User: The target is a DUF2787 domain-containing protein from Shewanella: MTIVPYPHLTLPASFYQLLGSYLNQRVEDIKDSETDMITLHFRDPDYSAEDGGFHPVEIGLERQGNDWQLCYLTDFAWSGGPFPELEKEIDFCFSDDRLYHCFIGSCHLTQANELLQTYLQNFISYVQNEVFKVELKLH

The starting minibinder has 82 residues: RKMTASEIAQYVLDNSETIEEAKEKLEEVLEKLESVPVAFLVLIDYLIVEYFRGPPAREIKKVFREVVEKARKKFGDELSSN

Backbone model:
């Protein structure tokens, strides 16, 4: 299965290859479901408010004909309050062409290329080192 | 020559043993800047958080919220880009 490249920034080829590999592991399920929306969930089982760890990541993909379009990559972090909750932290919203951060602000995604490249290179490395348990959800 | 986000993050990390020291160093650097783009500050925060992945990262998030509010008072509602 093929991921349509994001048109406004060049993302690492290994990132698209990674996404494609997860879809290809479930190709029959995806075809049988006829779903238009898939989410990939990356979770470090040891990530906790007390001990830290690797931040969870969610990636949204939407069907575009016979291909899939990247909609967002969002990471999450435990809140700092007395009753910790897992909250969105950084949201690379490809659908909106915007970066959002929970308390710093937002900007056009093309203004965030250095951040996005750094983030994706680290993320790919974490996946390659099997830091995450990975779940594909059909919607 | 202006410092990159990575250079700023490294400076903060190299010169801090506590979260209060990290706050002071980051505030010091931000006071010397003419503008602070949103993505630039997010990258600095990300690099510091990635360094500490443990409980200090949660404390740094709280401290960064305070630093951002101070920066907004200096630079206005937009953390503008150069």
């Amino acid at each position: 299965m093929t991921i349509v490249p994001y048109p406004h920034l060049t993302l690492p080829a290994s990132f698209y290859q990674l996404l494609g590999s997860y879809l290809n592991q479930r190709v029959e399920d995806i075809k049988d479901s006829e779903t238009d929306m898939i989410t990939l969930h990356f979770r470090d089982p040891d990530y906790s408010a007390e001990d830290g760890g690797f931040h969870p990541v969610e990636i949204g993909l939407e069907r575009q004909g016979n291909d899939w379009q990247l909609c967002y990559l969002t990471d999450f972090a435990w809140s700092g309050g007395p009753f910790p909750e897992l909250e969105k932290e950084i949201d690379f919203c490809f659908s909106d062409d915007r970066l959002y951060h929970c308390f710093i602000g937002s900007c056009h995604l093309t203004q965030a290329n250095e951040l996005l490249q750094t983030y994706l290179q680290n993320f790919i490395s974490y996946v390659q080192n099997e830091v995450f348990k990975v779940e594909l959800k059909l919607h | 020559r202006k410092m990159t986000a990575s250079e700023i993050a490294q400076y903060v990390l190299d010169n801090s043993e506590t979260i209060e020291e990290a706050k002071e160093k980051l505030e010091e650097v931000l006071e010397k800047l003419e503008s602070v783009p949103v993505a630039f500050l997010v990258l600095i925060d990300y690099l510091i958080v990635e360094y500490f992945r443990g409980p200090p990262a949660r404390e740094i998030k709280k401290v960064f919220r305070e630093v951002v509010e101070k920066a907004r008072k200096k630079f206005g509602d937009e953390l503008s880009s150069n």

Where do they meet?

Advisor: Binder helix 3 lies against target strand residues I90, H101 and I104 and a helical stretch from A112 to Y126. The following binder loop reaches target G53 and F54, and helix 4 covers target F103. All structures and outcomes here are computed, with no experimental check.

User: What does V38→D do in the first round?

Advisor: It is predicted to impair binding. In helix 3, V38 rests against target G105, S106 and C107, whereas aspartate touches only I104. A charge probably suits this snug spot poorly. The starting design remains the parent, the one each new mutation builds on and is compared with.

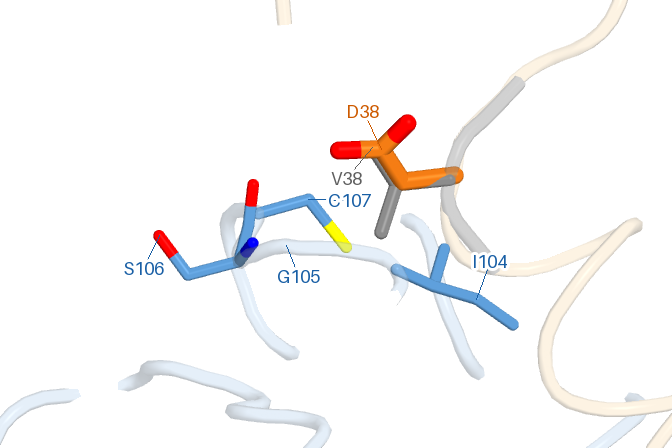
V38→D beside target I104 to C107, with the old side chain gray, the new one orange and target residues blue. In every panel, a dashed line is a polar contact in that particular model; the text counts only contacts that most of the models share.

User: And F64→M, in helix 4?

Advisor: This variant is expected to be a stronger binder and becomes the parent. F64 only grazes target F103, while methionine settles against it, perhaps because a flexible chain fits where a rigid ring cannot. Binder D45 also gains a hydrogen bond to target H101.

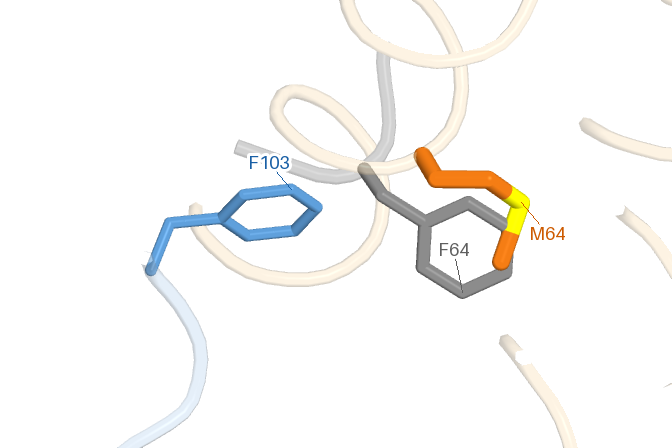
F64→M beside target F103.

User: What about N82→Q, at the binder's C-terminus?

Advisor: Predicted binding is about the same, so N82 stays. A backbone hydrogen bond to target R98 gives way to one with the backbone of S106, plausibly an even trade for a mobile chain end.

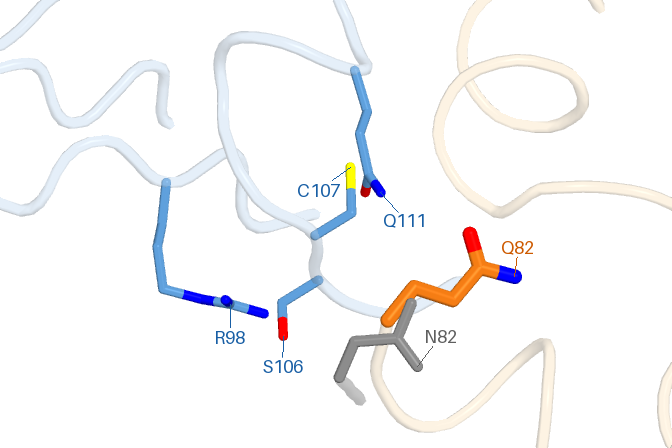
N82→Q with target R98, S106, C107 and Q111.

User: How does Y46→M fare?

Advisor: It is predicted to destabilize the complex and is dropped. From helix 3, Y46 contacts target I90, L115 and Y119 and hydrogen-bonds to N122. Methionine touches T118 and Y119 but loses the rest, which may account for the decline.

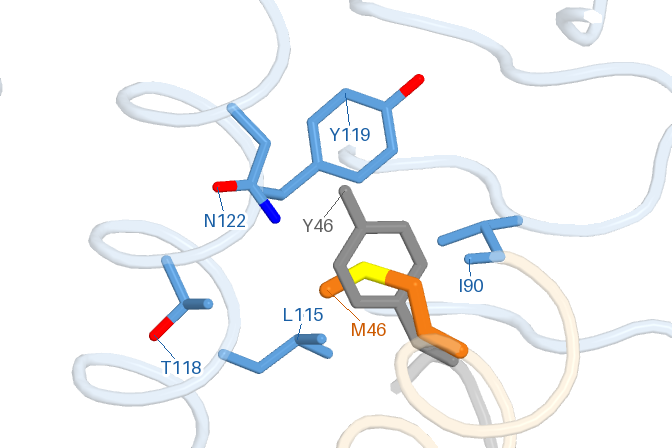
Y46→M among target I90, L115, T118, Y119 and N122.

User: What if L13→I and R72→K come together?

Advisor: The pair is predicted to improve binding, and both carry forward. Position 13 in helix 1 has no lasting target contact with either side chain. In helix 4, K72 keeps arginine's hydrogen bonds to the backbone of target F103 and I104 and also leans on I104. That may help, but neither mutation is tested alone.

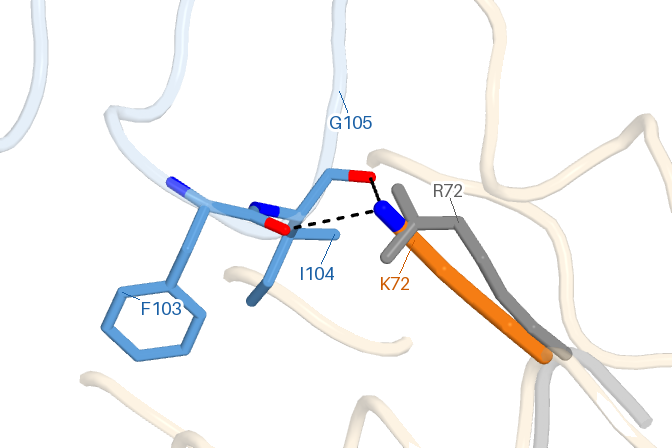
R72→K beside target F103, I104 and G105.

User: And R53→V with P56→Y, in the loop after helix 3?

Advisor: This design is predicted to bind far more weakly, so the parent stands. R53 lies against target G53 and F54 and hydrogen-bonds to Y126 and the G53 backbone; valine merely touches G53. Tyrosine loses the contact P56 makes with target E50, and binder A57 loses its backbone bond to target A49. The loop may be reshaped, though either mutation could be responsible.

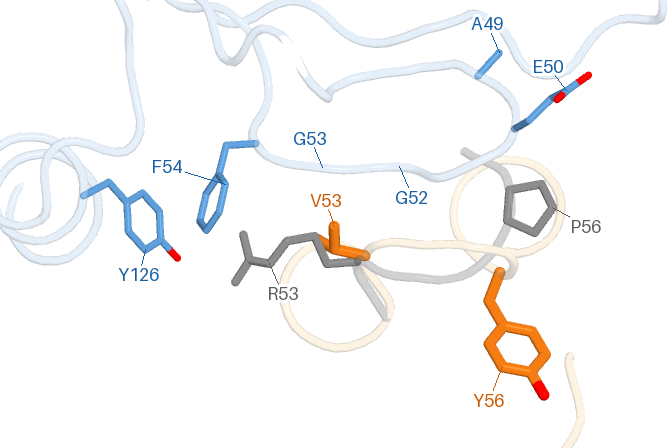
R53→V and P56→Y with target A49, E50, G53, F54 and Y126.

User: What happens with D45→L, in helix 3?

Advisor: It is predicted to stabilize the complex and joins the parent. D45 hydrogen-bonds to target H101 and touches I104, but sits near the negatively charged E89. Leucine only brushes I104, so the gain probably comes from removing charge repulsion, even at the price of a hydrogen bond.

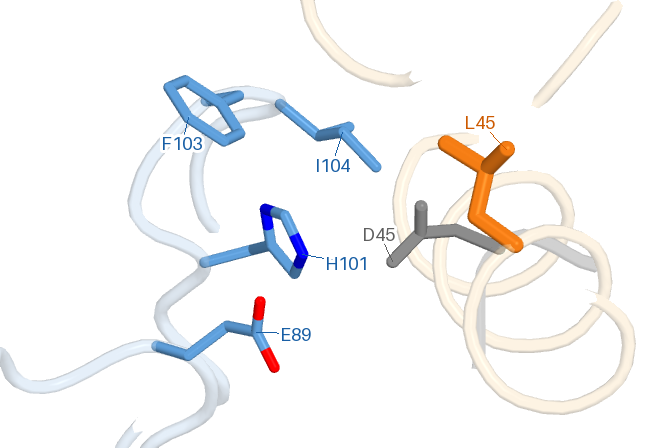
D45→L near target E89, H101, F103 and I104.

User: Does L41→F change anything?

Advisor: Expected binding hardly moves, and L41 is retained. Either side chain rests on target I104 from helix 3, so the larger ring seems to add little.

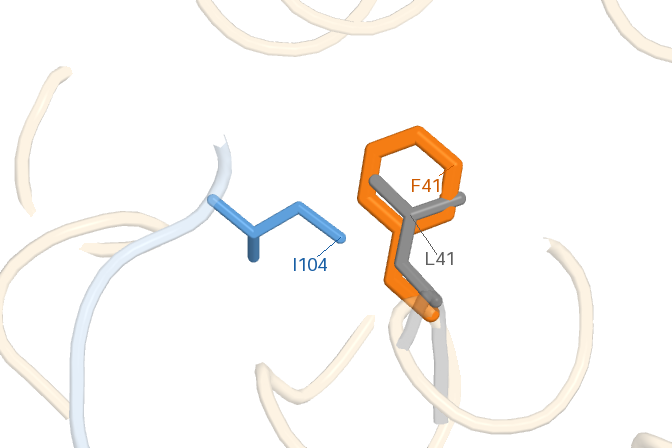
L41→F beside target I104.

User: And A39→F, on the same helix?

Advisor: The result is expected to be a much weaker binder and is set aside. A39 sits against target A112. Phenylalanine also reaches L99, C107 and Q111, but binder V38 loses target S106 and C107, and binder S6 loses its hydrogen bond to target E114. The ring probably crowds a tight spot and displaces its neighbors.

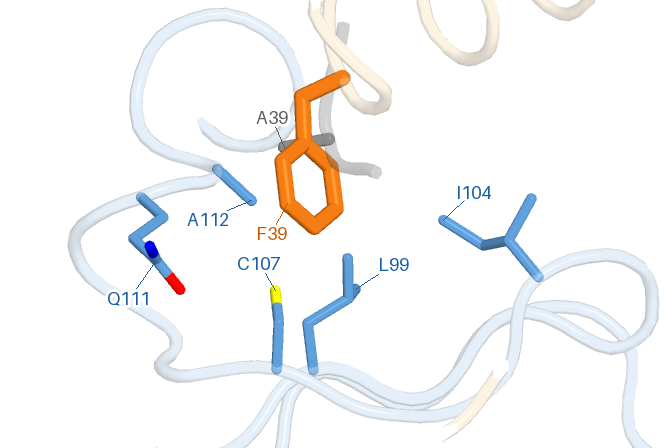
A39→F among target L99, C107, Q111 and A112.

User: How about Y46→L with R53→S?

Advisor: Binding is predicted to stay roughly level, and the parent is unchanged. Leucine only skims target L115 and Y119, giving up tyrosine's contact with I90 and bond to N122. Serine loses arginine's hold on target G53 and F54. The contacts do not explain why these losses cost so little.

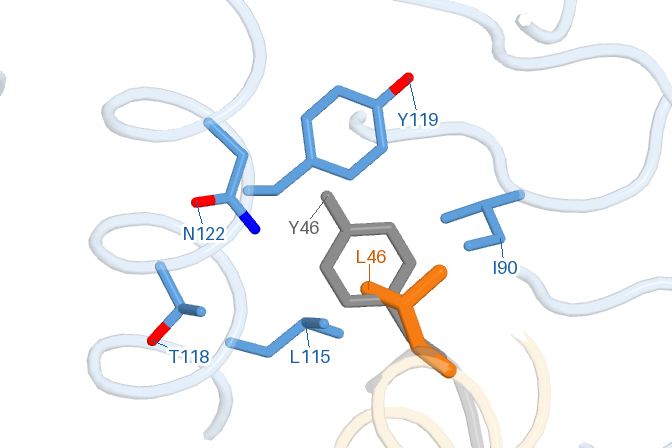
Y46→L with target I90, L115, Y119 and N122.

User: What does R65→Y do?

Advisor: It leaves predicted binding essentially unchanged and is not adopted. R65 in helix 4 touches target F103, while tyrosine finds no stable partner. That contact appears dispensable, perhaps because binder M64 and V68 also cover F103.

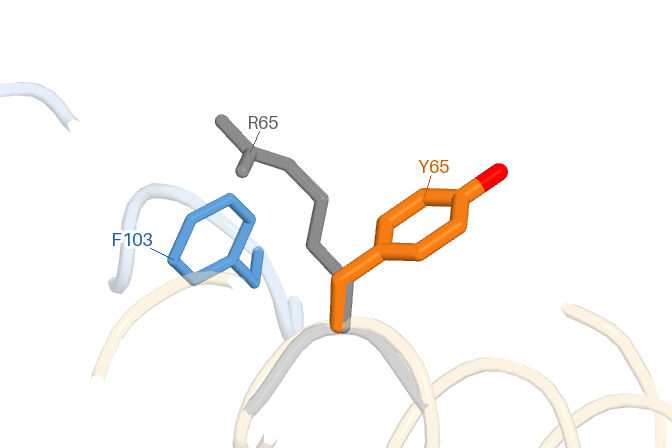
R65→Y near target F103.

User: And a round with A5→L and R53→I?

Advisor: Together they are predicted to impair binding, so neither is kept. A5 in helix 1 grazes target E114, R53 lies on target G53 and F54, and neither replacement holds a contact. Since serine is tolerated at 53 alongside Y46→L, lost contact is an incomplete explanation. Beta-branched isoleucine and valine may suit the loop poorly, but neither is tested alone.

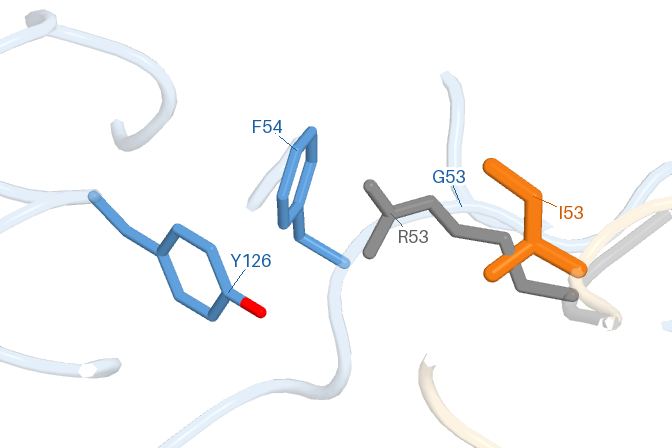
R53→I near target G53, F54 and Y126.

User: What about Y46→V with E50→M, both in binder helix 3?

Advisor: This variant is predicted to bind more weakly and is discarded. Valine still touches target I90 and Y119 but cannot hydrogen-bond to N122. Methionine lies against target Y119 and N122, giving up glutamate's bond to Y126. Losing these polar links together may matter, though the effects cannot be separated.

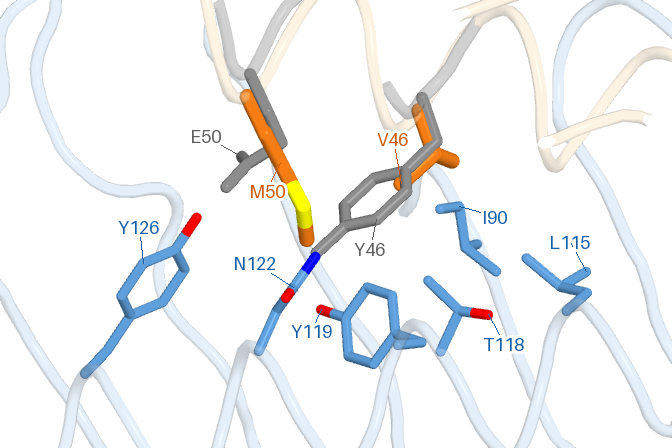
Y46→V and E50→M with target I90, Y119, N122 and Y126.

User: How does K61→R fare, in helix 4?

Advisor: The complex is predicted to be about as stable, so K61 stays. Lysine runs along target S79, G80 and F103 and forms a salt bridge with E89. Arginine keeps S79 and F103 and pairs with E87 instead, apparently a comparable arrangement.

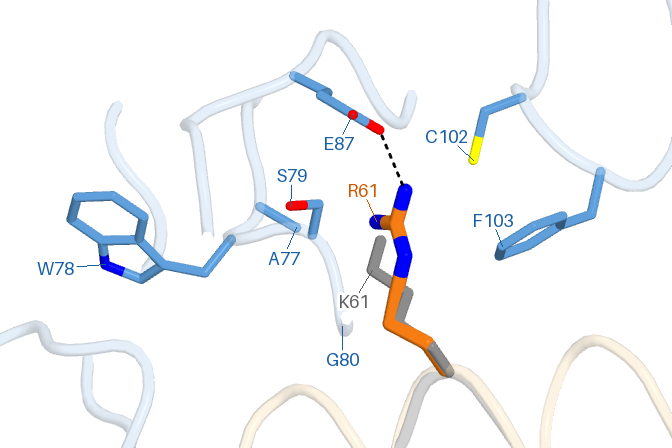
K61→R with target S79, G80, E87 and F103.

User: And P56→R?

Advisor: It is predicted to destabilize the complex, and the parent keeps proline. P56 rests against target E50, whereas arginine makes no lasting contact despite its complementary charge. Proline's rigidity may hold the loop in place, which would also fit the round containing P56→Y.

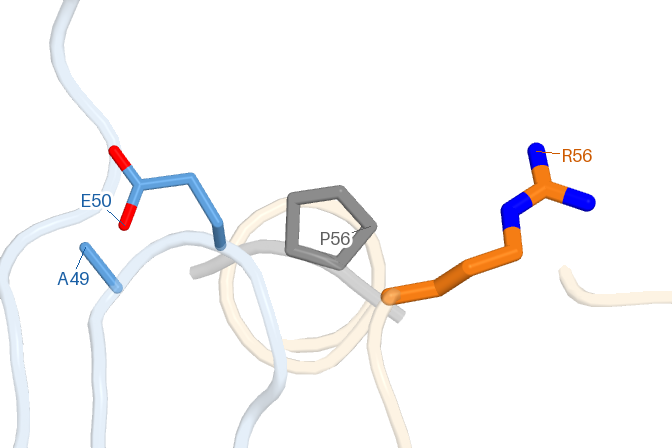
P56→R near target A49 and E50.

User: What comes of S6→N with K61→W?

Advisor: No real change in binding is predicted, and neither carries forward. In helix 1, asparagine preserves serine's hydrogen bond to target E114. Tryptophan loses the salt bridge to target E89 but spreads over A77 to G80, E87, C102 and F103, which may compensate.

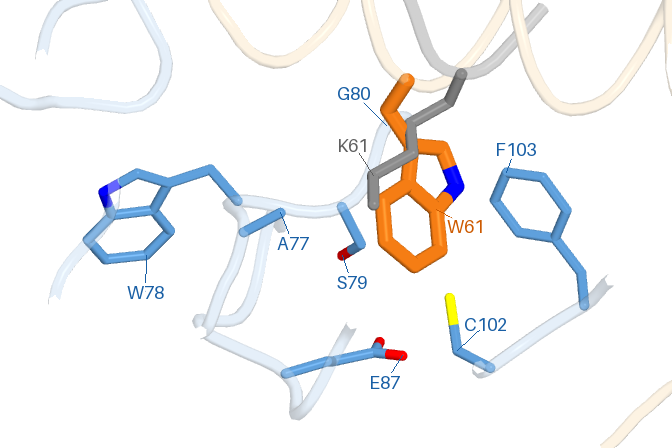
K61→W among target A77 to G80, E87, C102 and F103.

User: And A39→S with L79→M?

Advisor: This design is expected to bind about as well as the parent, which stays. Serine keeps alanine's contact with target A112 and adds a hydrogen bond to the Q111 backbone, consistent with a small residue fitting here. In the binder's tail, either residue at 79 only brushes target I104.

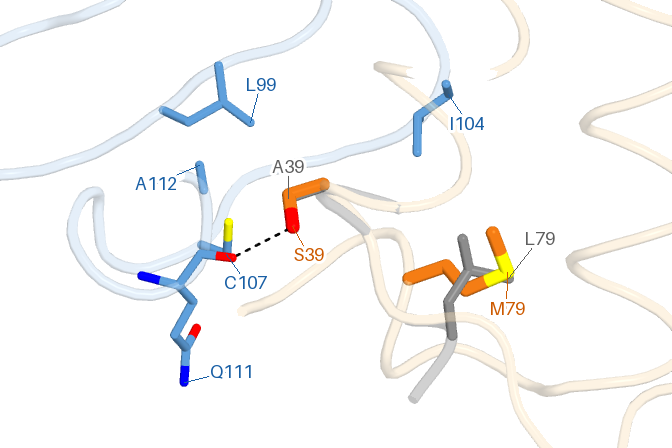
A39→S and L79→M with target I104, Q111 and A112.

User: What does K61→L do?

Advisor: It is predicted to impair binding and is rejected. Leucine loses the salt bridge and only skims target A77, W78, E89 and F103. Given the arginine and tryptophan variants, this position seems to need a charge partner or broad contact, and leucine offers neither.

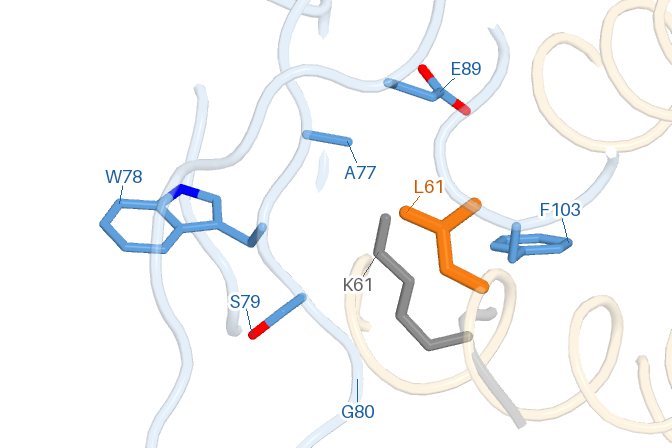
K61→L with target A77 to G80, E89 and F103.

User: And R53→K?

Advisor: Predicted binding is much the same, so R53 remains. Lysine keeps the contact with target F54 but not G53, again suggesting that arginine itself is not required.

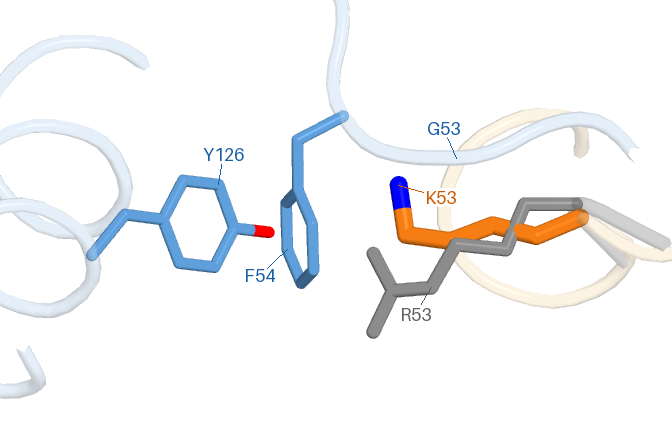
R53→K near target G53, F54 and Y126.

User: Which design ranks best overall?

Advisor: The one carrying L13→I, D45→L, F64→M and R72→K. It is predicted to bind far more tightly than the start, with a confidently modelled interface.

Its sequence is: RKMTASEIAQYVIDNSETIEEAKEKLEEVLEKLESVPVAFLVLILYLIVEYFRGPPAREIKKVMREVVEKAKKKFGDELSSN

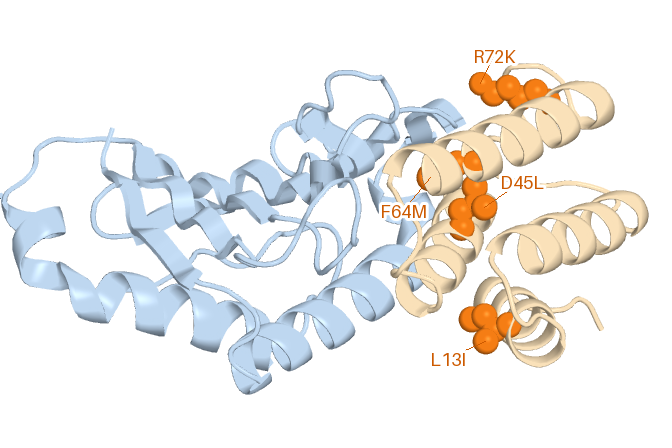
The final complex, with the target pale blue, the binder pale orange and side chains that differ from the start as orange spheres.

User: What does this target want from a binder?

Advisor: The predictions favor a largely nonpolar face on helix 3, with binder V38, L41, V42 and L43 covering the target around I104, C107 and L115. They favor a small residue at 39 and an uncharged one such as leucine at 45, near target E89. Binder Y46 and E50 supply hydrogen bonds to target N122 and Y126, although leucine at 46 is tolerated together with R53→S.

On helix 4, they favor methionine at 64 against target F103, and a long positive or broad aromatic side chain at 61. Lysine at 72 bonds to the target backbone, though its benefit is seen only together with L13→I. The binder loop does best with proline at 56, while 53 accepts arginine or lysine.

The predictions argue against aspartate at binder positions 38 and 45, a bulky ring at 39, methionine at 46, leucine at 61 and replacing P56. Beta-branched residues at 53 and the pairing of Y46→V with E50→M also warrant caution.